# Side-chain requirements for an antibody Fv against a PqqD family protein

The binding site on this PqqD family protein from Sphingomonadaceae posed a mixed chemical problem. Hydrophobic side chains on its helices lay beside an exposed strand, among numerous aspartates and glutamates. A binder had to cover the nonpolar surface while compensating any carboxylates and backbone groups that it shielded from water.

Target sequence: MTAAISGSTVVARNPSILFNDFDDGLMMMDIDSGNYFDIDSVGGRIWALIDAPATLDVICESLVAEYDVDADVCRTETIGFIEELAEKGLVTLQES

Starting Fv: VH: QVQLQQWGAGLLKPSETLSLTCAVYGGSLFLHRWSWIRQPPGKGLEWIGEITYSGSTNYNPSLKSRVTMSVDTSKNQFSLKVSSVTAADTAVYFCARSSQVSYDMRVWGKGTTVTVSS VL: QSVLTQPPSASGTPGQRVSISCSGSSSNIGGTEVWWYQQLPGTAPKLLIFGNNKSPSGVPDRFSGSKSGTSASLAISGLRSEDEADYYCAAVDLSLRAVVFGTGTKVTVL

Modelled complex:
Amino acid sequence: MTAAISGSTVVARNPSILFNDFDDGLMMMDIDSGNYFDIDSVGGRIWALIDAPATLDVICESLVAEYDVDADVCRTETIGFIEELAEKGLVTLQES
Amino acid sequence: QVQLQQWGAGLLKPSETLSLTCAVYGGSLFLHRWSWIRQPPGKGLEWIGEITYSGSTNYNPSLKSRVTMSVDTSKNQFSLKVSSVTAADTAVYFCARSSQVSYDMRVWGKGTTVTVSS
Amino acid sequence: QSVLTQPPSASGTPGQRVSISCSGSSSNIGGTEVWWYQQLPGTAPKLLIFGNNKSPSGVPDRFSGSKSGTSASLAISGLRSEDEADYYCAAVDLSLRAVVFGTGTKVTVL
């Protein structure tokens, strides 16, 4: 059982993930598995916001300021996206 | 629970434009990939393409010249158009929500049968 | 036409193990994750396996996936009559920038 992501959960990039801008998003590679991934511009913006570790609250505050999205919707969808990144080993989560 | 409801005209004549819409209930277009897949009778699955919340599209190269997708964020819907249809476009058309990172499609619409008469 | 190739059919008796191969290339299975669908007659496909070998919630663990090189395999252990369906592998093809599906395998329970 993984702990639920909260507003104070810190999200950090896995430093072994290579990435490049492509179109308006990112192409990413996990050197260890040899797998490639890509994400669109909104996902790419989240990746930029965690250039240094950041809390879910900070990430969502930035997204709501930049996109025409309701705060509750933004939070729900961002949690889901971060869980997907964590499942793939692209980020790590730390409770605070 | 996220559900997808799709609709559109089921019977077309050659050269017409196929137009389908998929509405998202219990979820949002934000931070997902939204896909269309088709399956001709008795045949396998063919990915048509995808669109994201920002309107960015990626289409199957074999269909790209005839395919257009769009999003309507105010209605929480996304749409498919296929121009200049022929009998080869007869299929069941599915909309689906794909994972942003790995493209797997976990939530599917029930399908819309489109028949192109001759 | 980049295609993941599967045998057109596979069969077994109840309780047996059935395996379905999926043959691709370095531009798809060799470089990206593989996932698998089950499609019962008249229904939309259902995700069985993602991330090469991971199961979604609610999918029995008798379904398992593996990948080696440019090929992948789905195994169904303890075959049951409700497993009679079409099965498709899928992956992203990096050269095409597209999702590609396998040719499909009809599993028959004898």

All structures and binding effects were computed with a model of the interface, not measured. Binder residues carry the prefix H: for the heavy chain or L: for the light chain, and target residues have no prefix. Numbering is sequential along each chain. Each mutant was built on, and compared with, the best design up to that point, termed the baseline.

In the starting model, H:F30 and H:L31 of CDR-H1 covered a hydrophobic patch around V42. CDR-H3 reached F81 and the acidic residues D38, D40 and E84, while the light chain met the strand at Y36.

## The light-chain edge and the aspartates D38 and D40

L:G31K left the modelled interface essentially unchanged. The glycine in CDR-L1 had formed a backbone-to-backbone hydrogen bond with Y36, which lysine preserved while laying its side chain against that residue. The added contact brought no evident benefit, and the starting design remained the baseline.

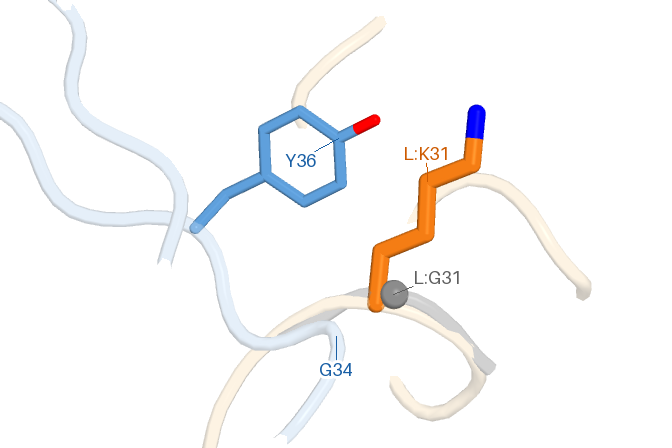
L:G31K is shown with the old residue in gray, the new side chain in orange and target residues G34 and Y36 in blue. Only one of the repeated predictions is pictured each time, with dashes for its possible hydrogen bonds; the description keeps to bonds found in a majority of the models.

The double mutant L:E33Y/L:F50Y also made no appreciable difference. At L:33, tyrosine gave up the salt bridge to K88 but hydrogen-bonded to N35 and rested against N35, F37 and K88, possibly an even trade. Framework position L:50 only grazed E87 with either ring. Neither replacement was kept.

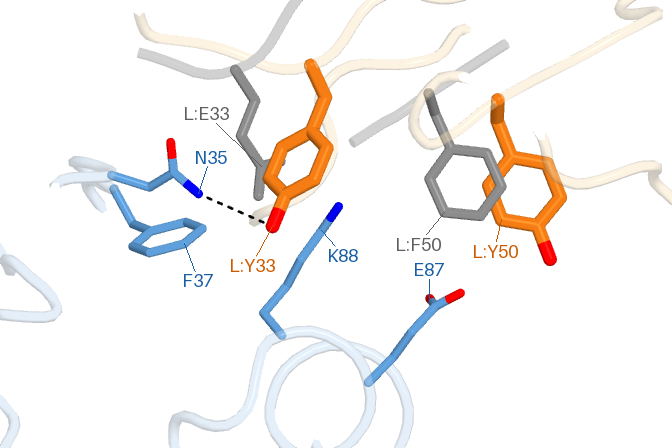
L:E33Y/L:F50Y is shown with target residues N35, F37, E87 and K88.

With H:S54Y/H:Y103K, the modelled interface again held level. H:S54 in CDR-H2 had only skimmed D40 and S41, whereas tyrosine reached V42 and Y67. In CDR-H3, lysine formed a salt bridge with D38 in place of the hydrogen bond and packing of H:Y103. Elsewhere, H:T52 lost its hydrogen bond to D40 and L:R97 its salt bridge to D38, which may have offset the gains. The pair was not adopted.

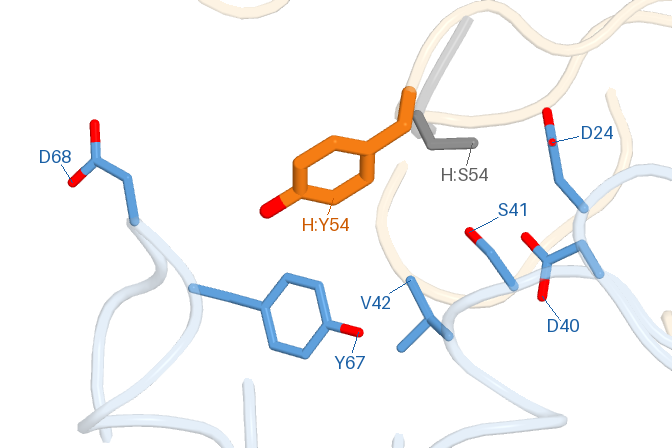
H:S54Y is shown among target residues D24, D40, S41, V42, Y67 and D68.

H:Y103H/L:L94I improved the modelled interface. Histidine retained the hydrogen bond to D38 without the tyrosine's packing, and isoleucine in CDR-L3 lay against Y36 as leucine had. A smaller polar ring may have suited the aspartate, or the β-branched side chain may have fitted Y36 better, but the contacts did not explain the gain or assign it to either replacement. Both entered the baseline.

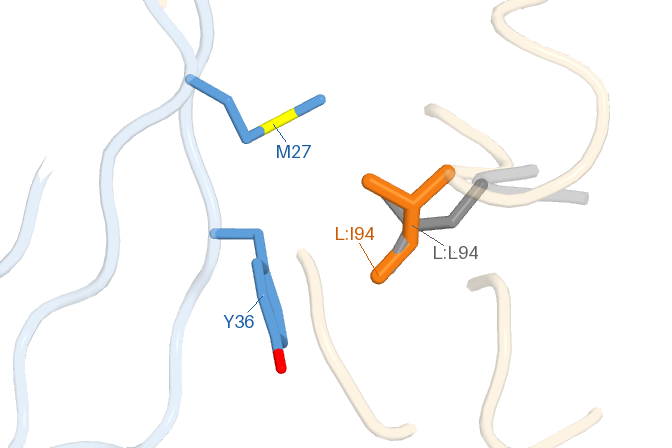
L:L94I is shown beside target residues M27 and Y36.

## Heavy-chain loops along the acidic surface

On introduction of H:T52R/H:V101Y, the modelled interface deteriorated sharply. Arginine in CDR-H2 still touched D40, but it lost the threonine's hydrogen bond and formed no salt bridge in return. H:V101 had sat against F37, F81 and E84, with a backbone hydrogen bond to E84; tyrosine lost that bond and the aromatic neighbours, lying against E84 and K88 instead.

The disturbance spread, as H:L31 left F81, H:S102 lost its bonds to E84 and K88, and L:K54 approached the like-charged K88. This suggested that one or both larger side chains could not be accommodated, and the mutant was discarded.

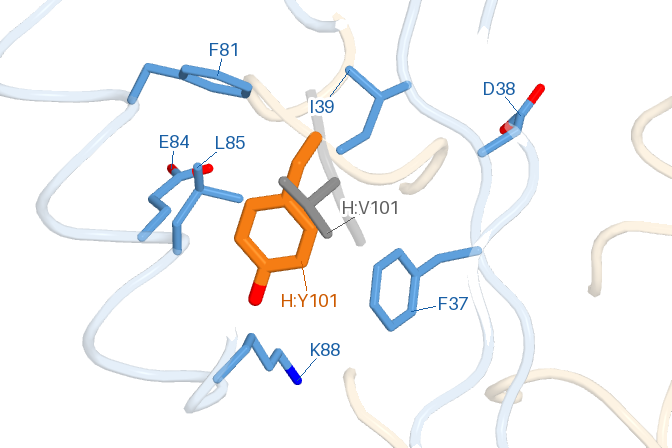
H:V101Y is shown with surrounding target residues including F37, F81, E84 and K88.

H:H103R/H:D104E had little net effect on the modelled interface. Arginine converted the hydrogen bond with D38 into a salt bridge, while neither acid at H:104 made a persistent target contact. Nearby, H:S99 gained a hydrogen bond to E84 and H:S102 lost its bond to K88. As with the earlier lysine, a positive charge facing D38 showed no clear advantage, perhaps because desolvating an ion pair costs much of what it yields. The baseline was retained.

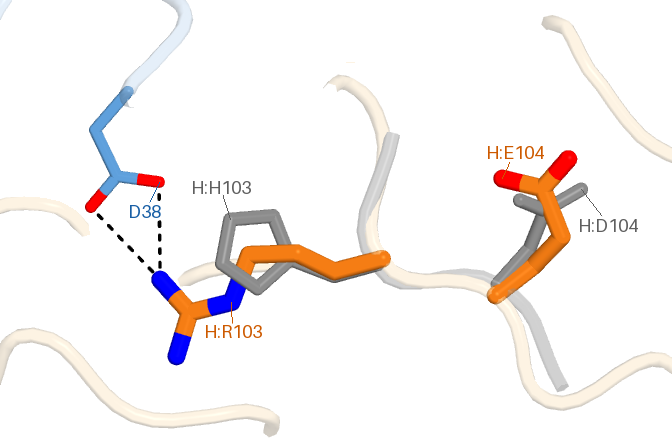
H:H103R/H:D104E is shown with target residue D38.

The modelled interface was similarly indifferent to H:S28Y. Serine at this CDR-H1 position had touched E77, whereas tyrosine leaned on V73; H:H103 also went from hydrogen bonding with D38 to simple packing. The larger ring appeared to relocate contact without adding much, and serine was kept.

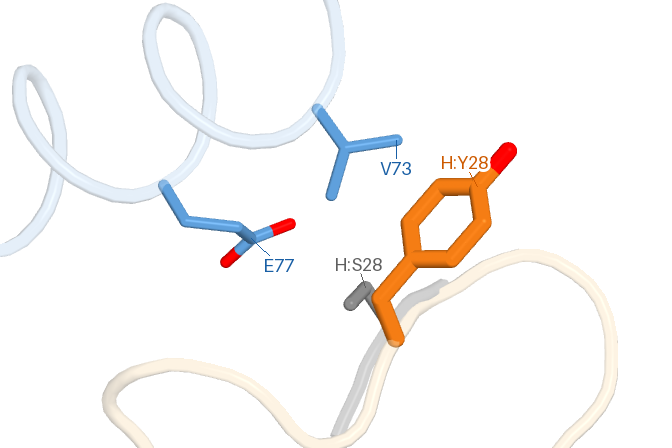
H:S28Y is shown near target residues V73 and E77.

## The Y36 strand and the patch around V42

H:S54T/L:G31A produced an improvement in the modelled interface. Alanine preserved the backbone hydrogen bond with Y36 and added packing against it. H:S54 had been hydrogen-bonded to S41 in this baseline, whereas threonine made only glancing contact with S41, V42 and Y67.

Alanine may have steadied the loop by restricting its backbone at little cost in bulk. However, lysine had made the same contacts without benefit, so packing on Y36 was not a sufficient explanation, and threonine may have contributed. Both replacements were carried forward.

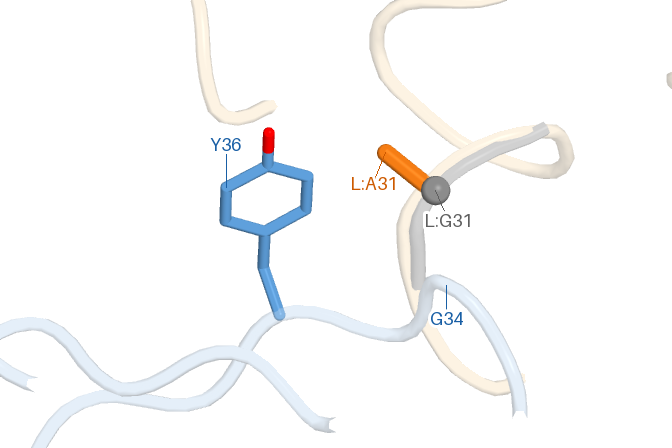
L:G31A is shown alongside target residues G34 and Y36.

At the adjacent position, L:T32L caused the modelled interface to deteriorate. Neither threonine nor leucine did more than brush Y36. Nevertheless, L:A31 lost both its backbone bond and its packing with Y36, and H:V101 left F81, although H:Q100 gained a bond to the D40 backbone. Threonine therefore seemed to matter indirectly, probably by supporting the shape of CDR-L1, and it was retained.

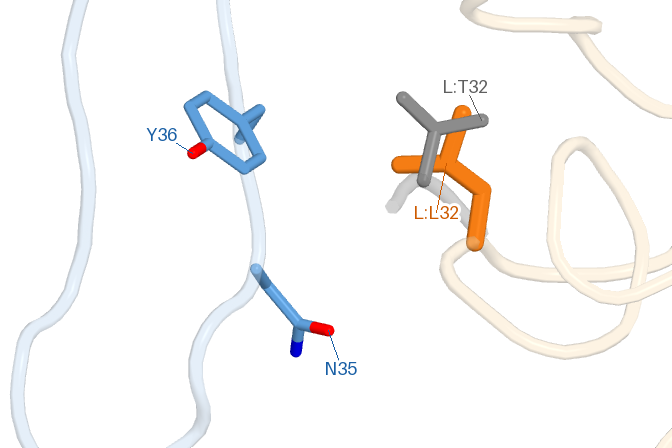
L:T32L is shown with target residues N35 and Y36.

The modelled interface deteriorated with H:F30Y/L:G51A. Phenylalanine had nestled among V42, Y67, V69, C74 and E77, and tyrosine kept these contacts except for Y67. Position L:51 in CDR-L2 stayed at the fringe of K88. The hydroxyl may have been poorly suited to a largely nonpolar recess, although an effect of removing the glycine could not be excluded. Both replacements were dropped.

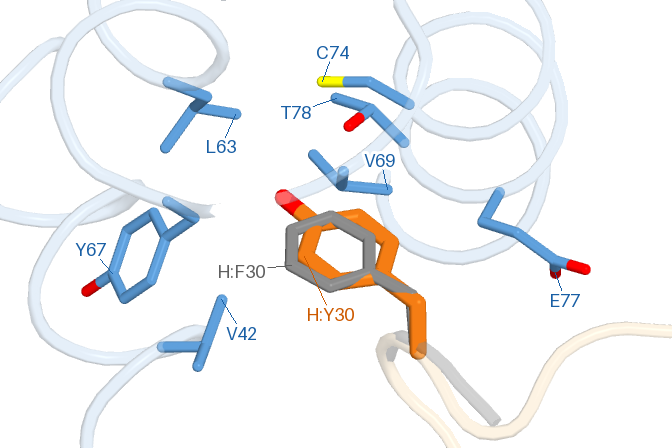
H:F30Y is shown among target residues including V42, Y67, V69, C74 and E77.

H:H103V/L:A31G led to a marked deterioration. Valine, which has no side-chain donor, lost the hydrogen bond to D38 and scarcely reached it. The return to glycine kept the backbone bond with Y36 but removed the packing. In addition, H:R33 lost its salt bridge to D38, and H:T52 and H:S56 their hydrogen bonds to D40 and D24, despite new packing around I39 and D40. Disruption of this polar network was a plausible cause, though the two replacements were not separated. The baseline stood.

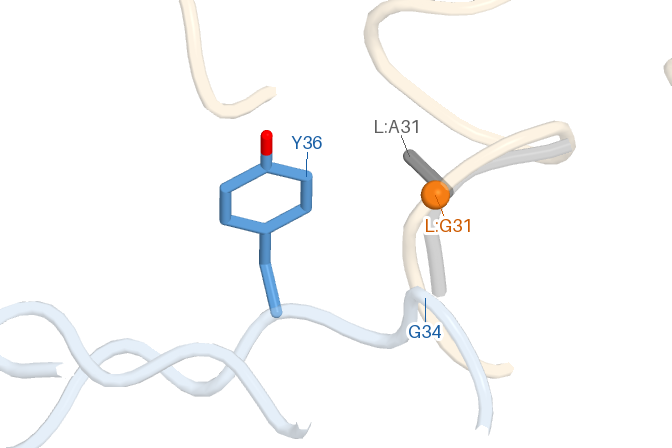
L:A31G is shown next to target residues G34 and Y36.

With H:F30K/L:K54H, the modelled interface deteriorated severely. Of the phenylalanine's partners, lysine retained only Y67, consistent with a flexible, charged chain being a poor substitute in a hydrophobic recess. In CDR-L2, histidine lost the salt bridge, hydrogen bond and packing that L:K54 had made with E87. Contacts from H:L31 to T78, H:T52 to D40 and H:Y53 to D68 also disappeared. Either replacement could have been costly, and neither was kept.

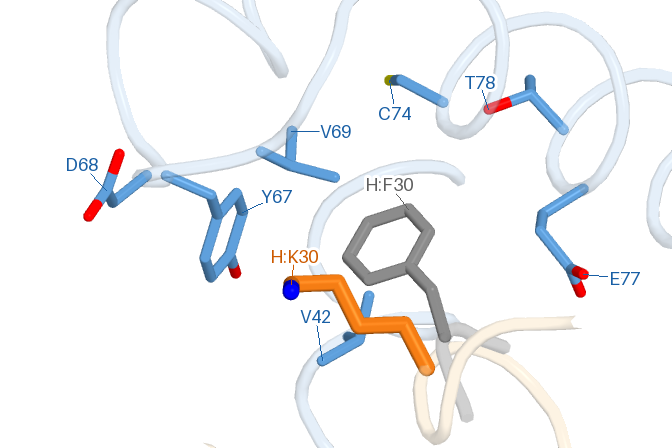
H:F30K is shown with target residues including V42, Y67, D68, V69 and E77.

For H:F30V/L:A31Y, the result was a deterioration of the modelled interface. Valine touched only E77, and H:T52 lost its bond to D40, whereas tyrosine at L:31 reproduced the alanine's contacts with Y36. Hydrophobic character without the reach of a ring thus appeared insufficient at H:30. Phenylalanine and alanine stayed in the baseline.

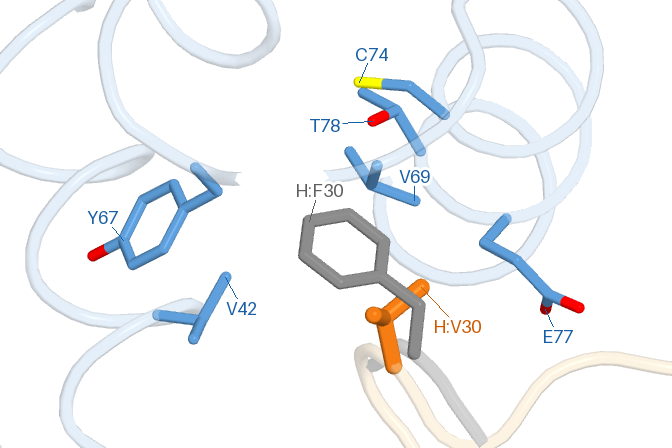
H:F30V is shown against target residues V42, Y67, V69, C74, E77 and T78.

## The surface around F81 and the rim at F22

The single replacement H:Q100N improved the modelled interface. Glutamine had hydrogen-bonded to D40 and packed against D40 and F81. Asparagine, shorter by a methylene, kept these interactions and also bonded to the D40 backbone, while H:V101 gained contact with I39 and H:H103 with D38. The shorter amide apparently fitted well enough to outweigh the loss of the CDR-H3 backbone bonds to E84 and the H:T52 bond to D40. This mutant became the baseline.

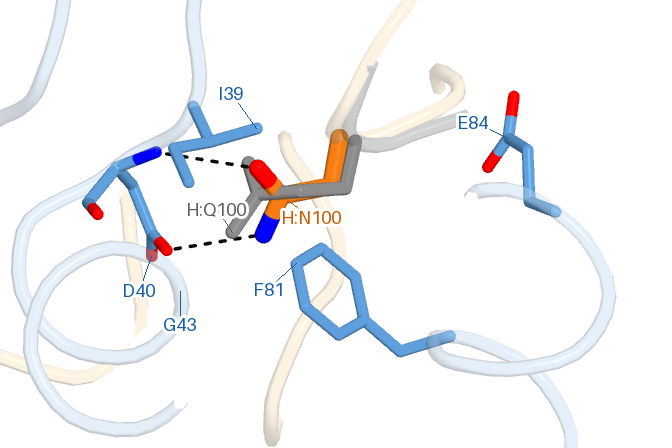
H:Q100N is shown with target residues I39, D40, G43, F81 and E84.

H:L31Y/H:S102D made the modelled interface deteriorate substantially. Tyrosine kept the leucine's contacts with V42, I46, E77, T78 and F81 and added a hydrogen bond to T78. Aspartate exchanged the serine's bond to E84 for a salt bridge with K88. However, H:N100 lost its packing on D40 and its bond to that residue's backbone, and H:S99 lost its bond to E84. Crowding by the ring or repulsion between the new carboxylate and E84 may have displaced CDR-H3. The pair was rejected.

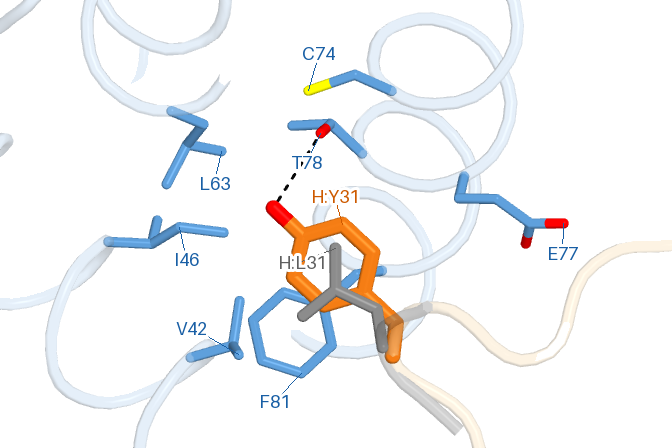
H:L31Y is shown among target residues including V42, I46, E77, T78 and F81.

After L:R97S, the modelled interface was about the same. Arginine in CDR-L3 had rested on F22 and, in this baseline, paired with D23, whereas serine made only marginal contact with F22. These interactions seemed to contribute little, as is common for salt bridges open to solvent. With nothing gained, arginine was kept.

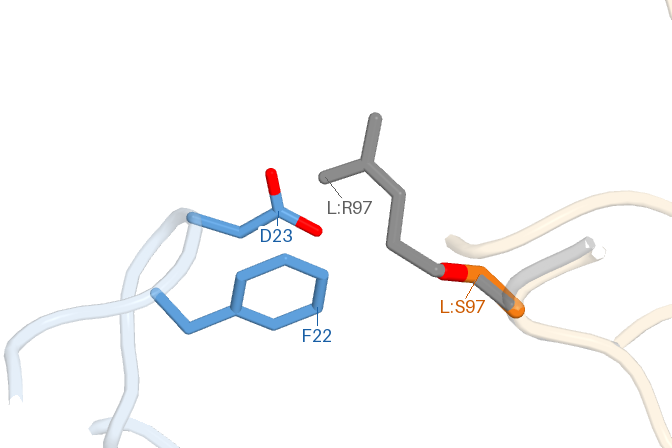
L:R97S is shown beside target residues F22 and D23.

H:N100Y brought a large deterioration of the modelled interface. The tyrosine itself was well connected: it packed against I39, G43 and F81 and hydrogen-bonded to D40 and the backbone of D40, V42 and G43. The loop also regained its backbone bonds to E84. Yet H:R33 lost its salt bridge to D38, H:S99 its bond to E84 and H:V101 its contact with I39. The bulky ring may have won its contacts at the expense of its neighbours, and asparagine was retained.

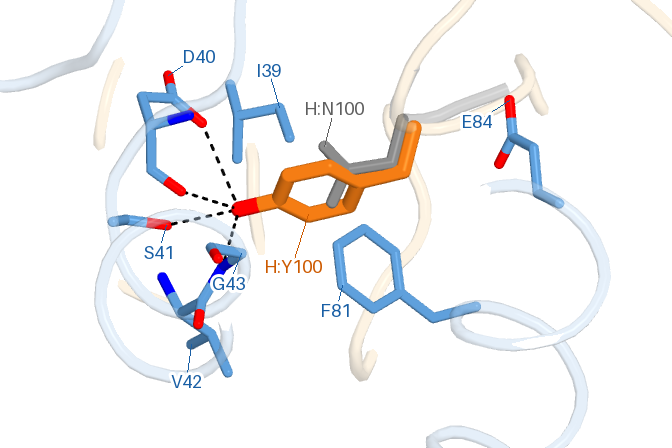
H:N100Y is shown with target residues including I39, D40, V42, G43, F81 and E84.

## The interface as a whole

The best design combined H:S54T/H:Q100N/H:Y103H with L:G31A/L:L94I. Its modelled interface was greatly improved over that of the starting Fv and was predicted with confidence.

Final Fv: VH: QVQLQQWGAGLLKPSETLSLTCAVYGGSLFLHRWSWIRQPPGKGLEWIGEITYTGSTNYNPSLKSRVTMSVDTSKNQFSLKVSSVTAADTAVYFCARSSNVSHDMRVWGKGTTVTVSS VL: QSVLTQPPSASGTPGQRVSISCSGSSSNIGATEVWWYQQLPGTAPKLLIFGNNKSPSGVPDRFSGSKSGTSASLAISGLRSEDEADYYCAAVDISLRAVVFGTGTKVTVL

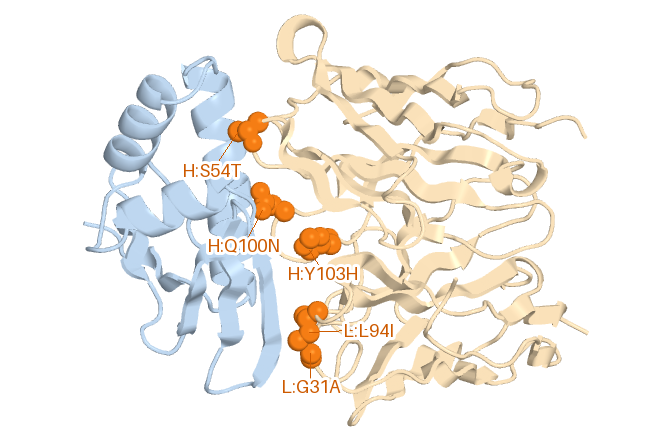
The final complex is shown with the target in pale blue, the binder in pale orange and the side chains that differ from the start as orange spheres.

On the helical patch, the predictions favored phenylalanine at H:30 and leucine at H:31, with a compact valine at H:101 against F37, I39 and F81. Every mutant that altered these residues fared worse, although each carried a second replacement. The acidic surface was best served by well-placed polar groups: asparagine at H:100 for D40, the only improvement traced to a single replacement, and a hydrogen-bonding residue such as histidine at H:103 for D38. In the best model, H:R33 also paired with D38, H:S99 and H:S102 bonded to E84, and H:T54 bonded to S41.

In the light chain, the favored arrangement held L:A31 backbone to backbone with Y36, with threonine beside it at L:32, L:I94 against Y36 and L:K54 paired with E87. Extra positive charge facing D38 and tyrosines at the periphery offered no evident predicted gain. The models argued against shrinking H:30 or making it polar, removing the polar side chain at H:103, and placing large rings at H:31, H:100 or H:101. Overall, they favored modest changes in side-chain shape that left the hydrophobic patch covered and D38, D40 and Y36 paired with polar partners.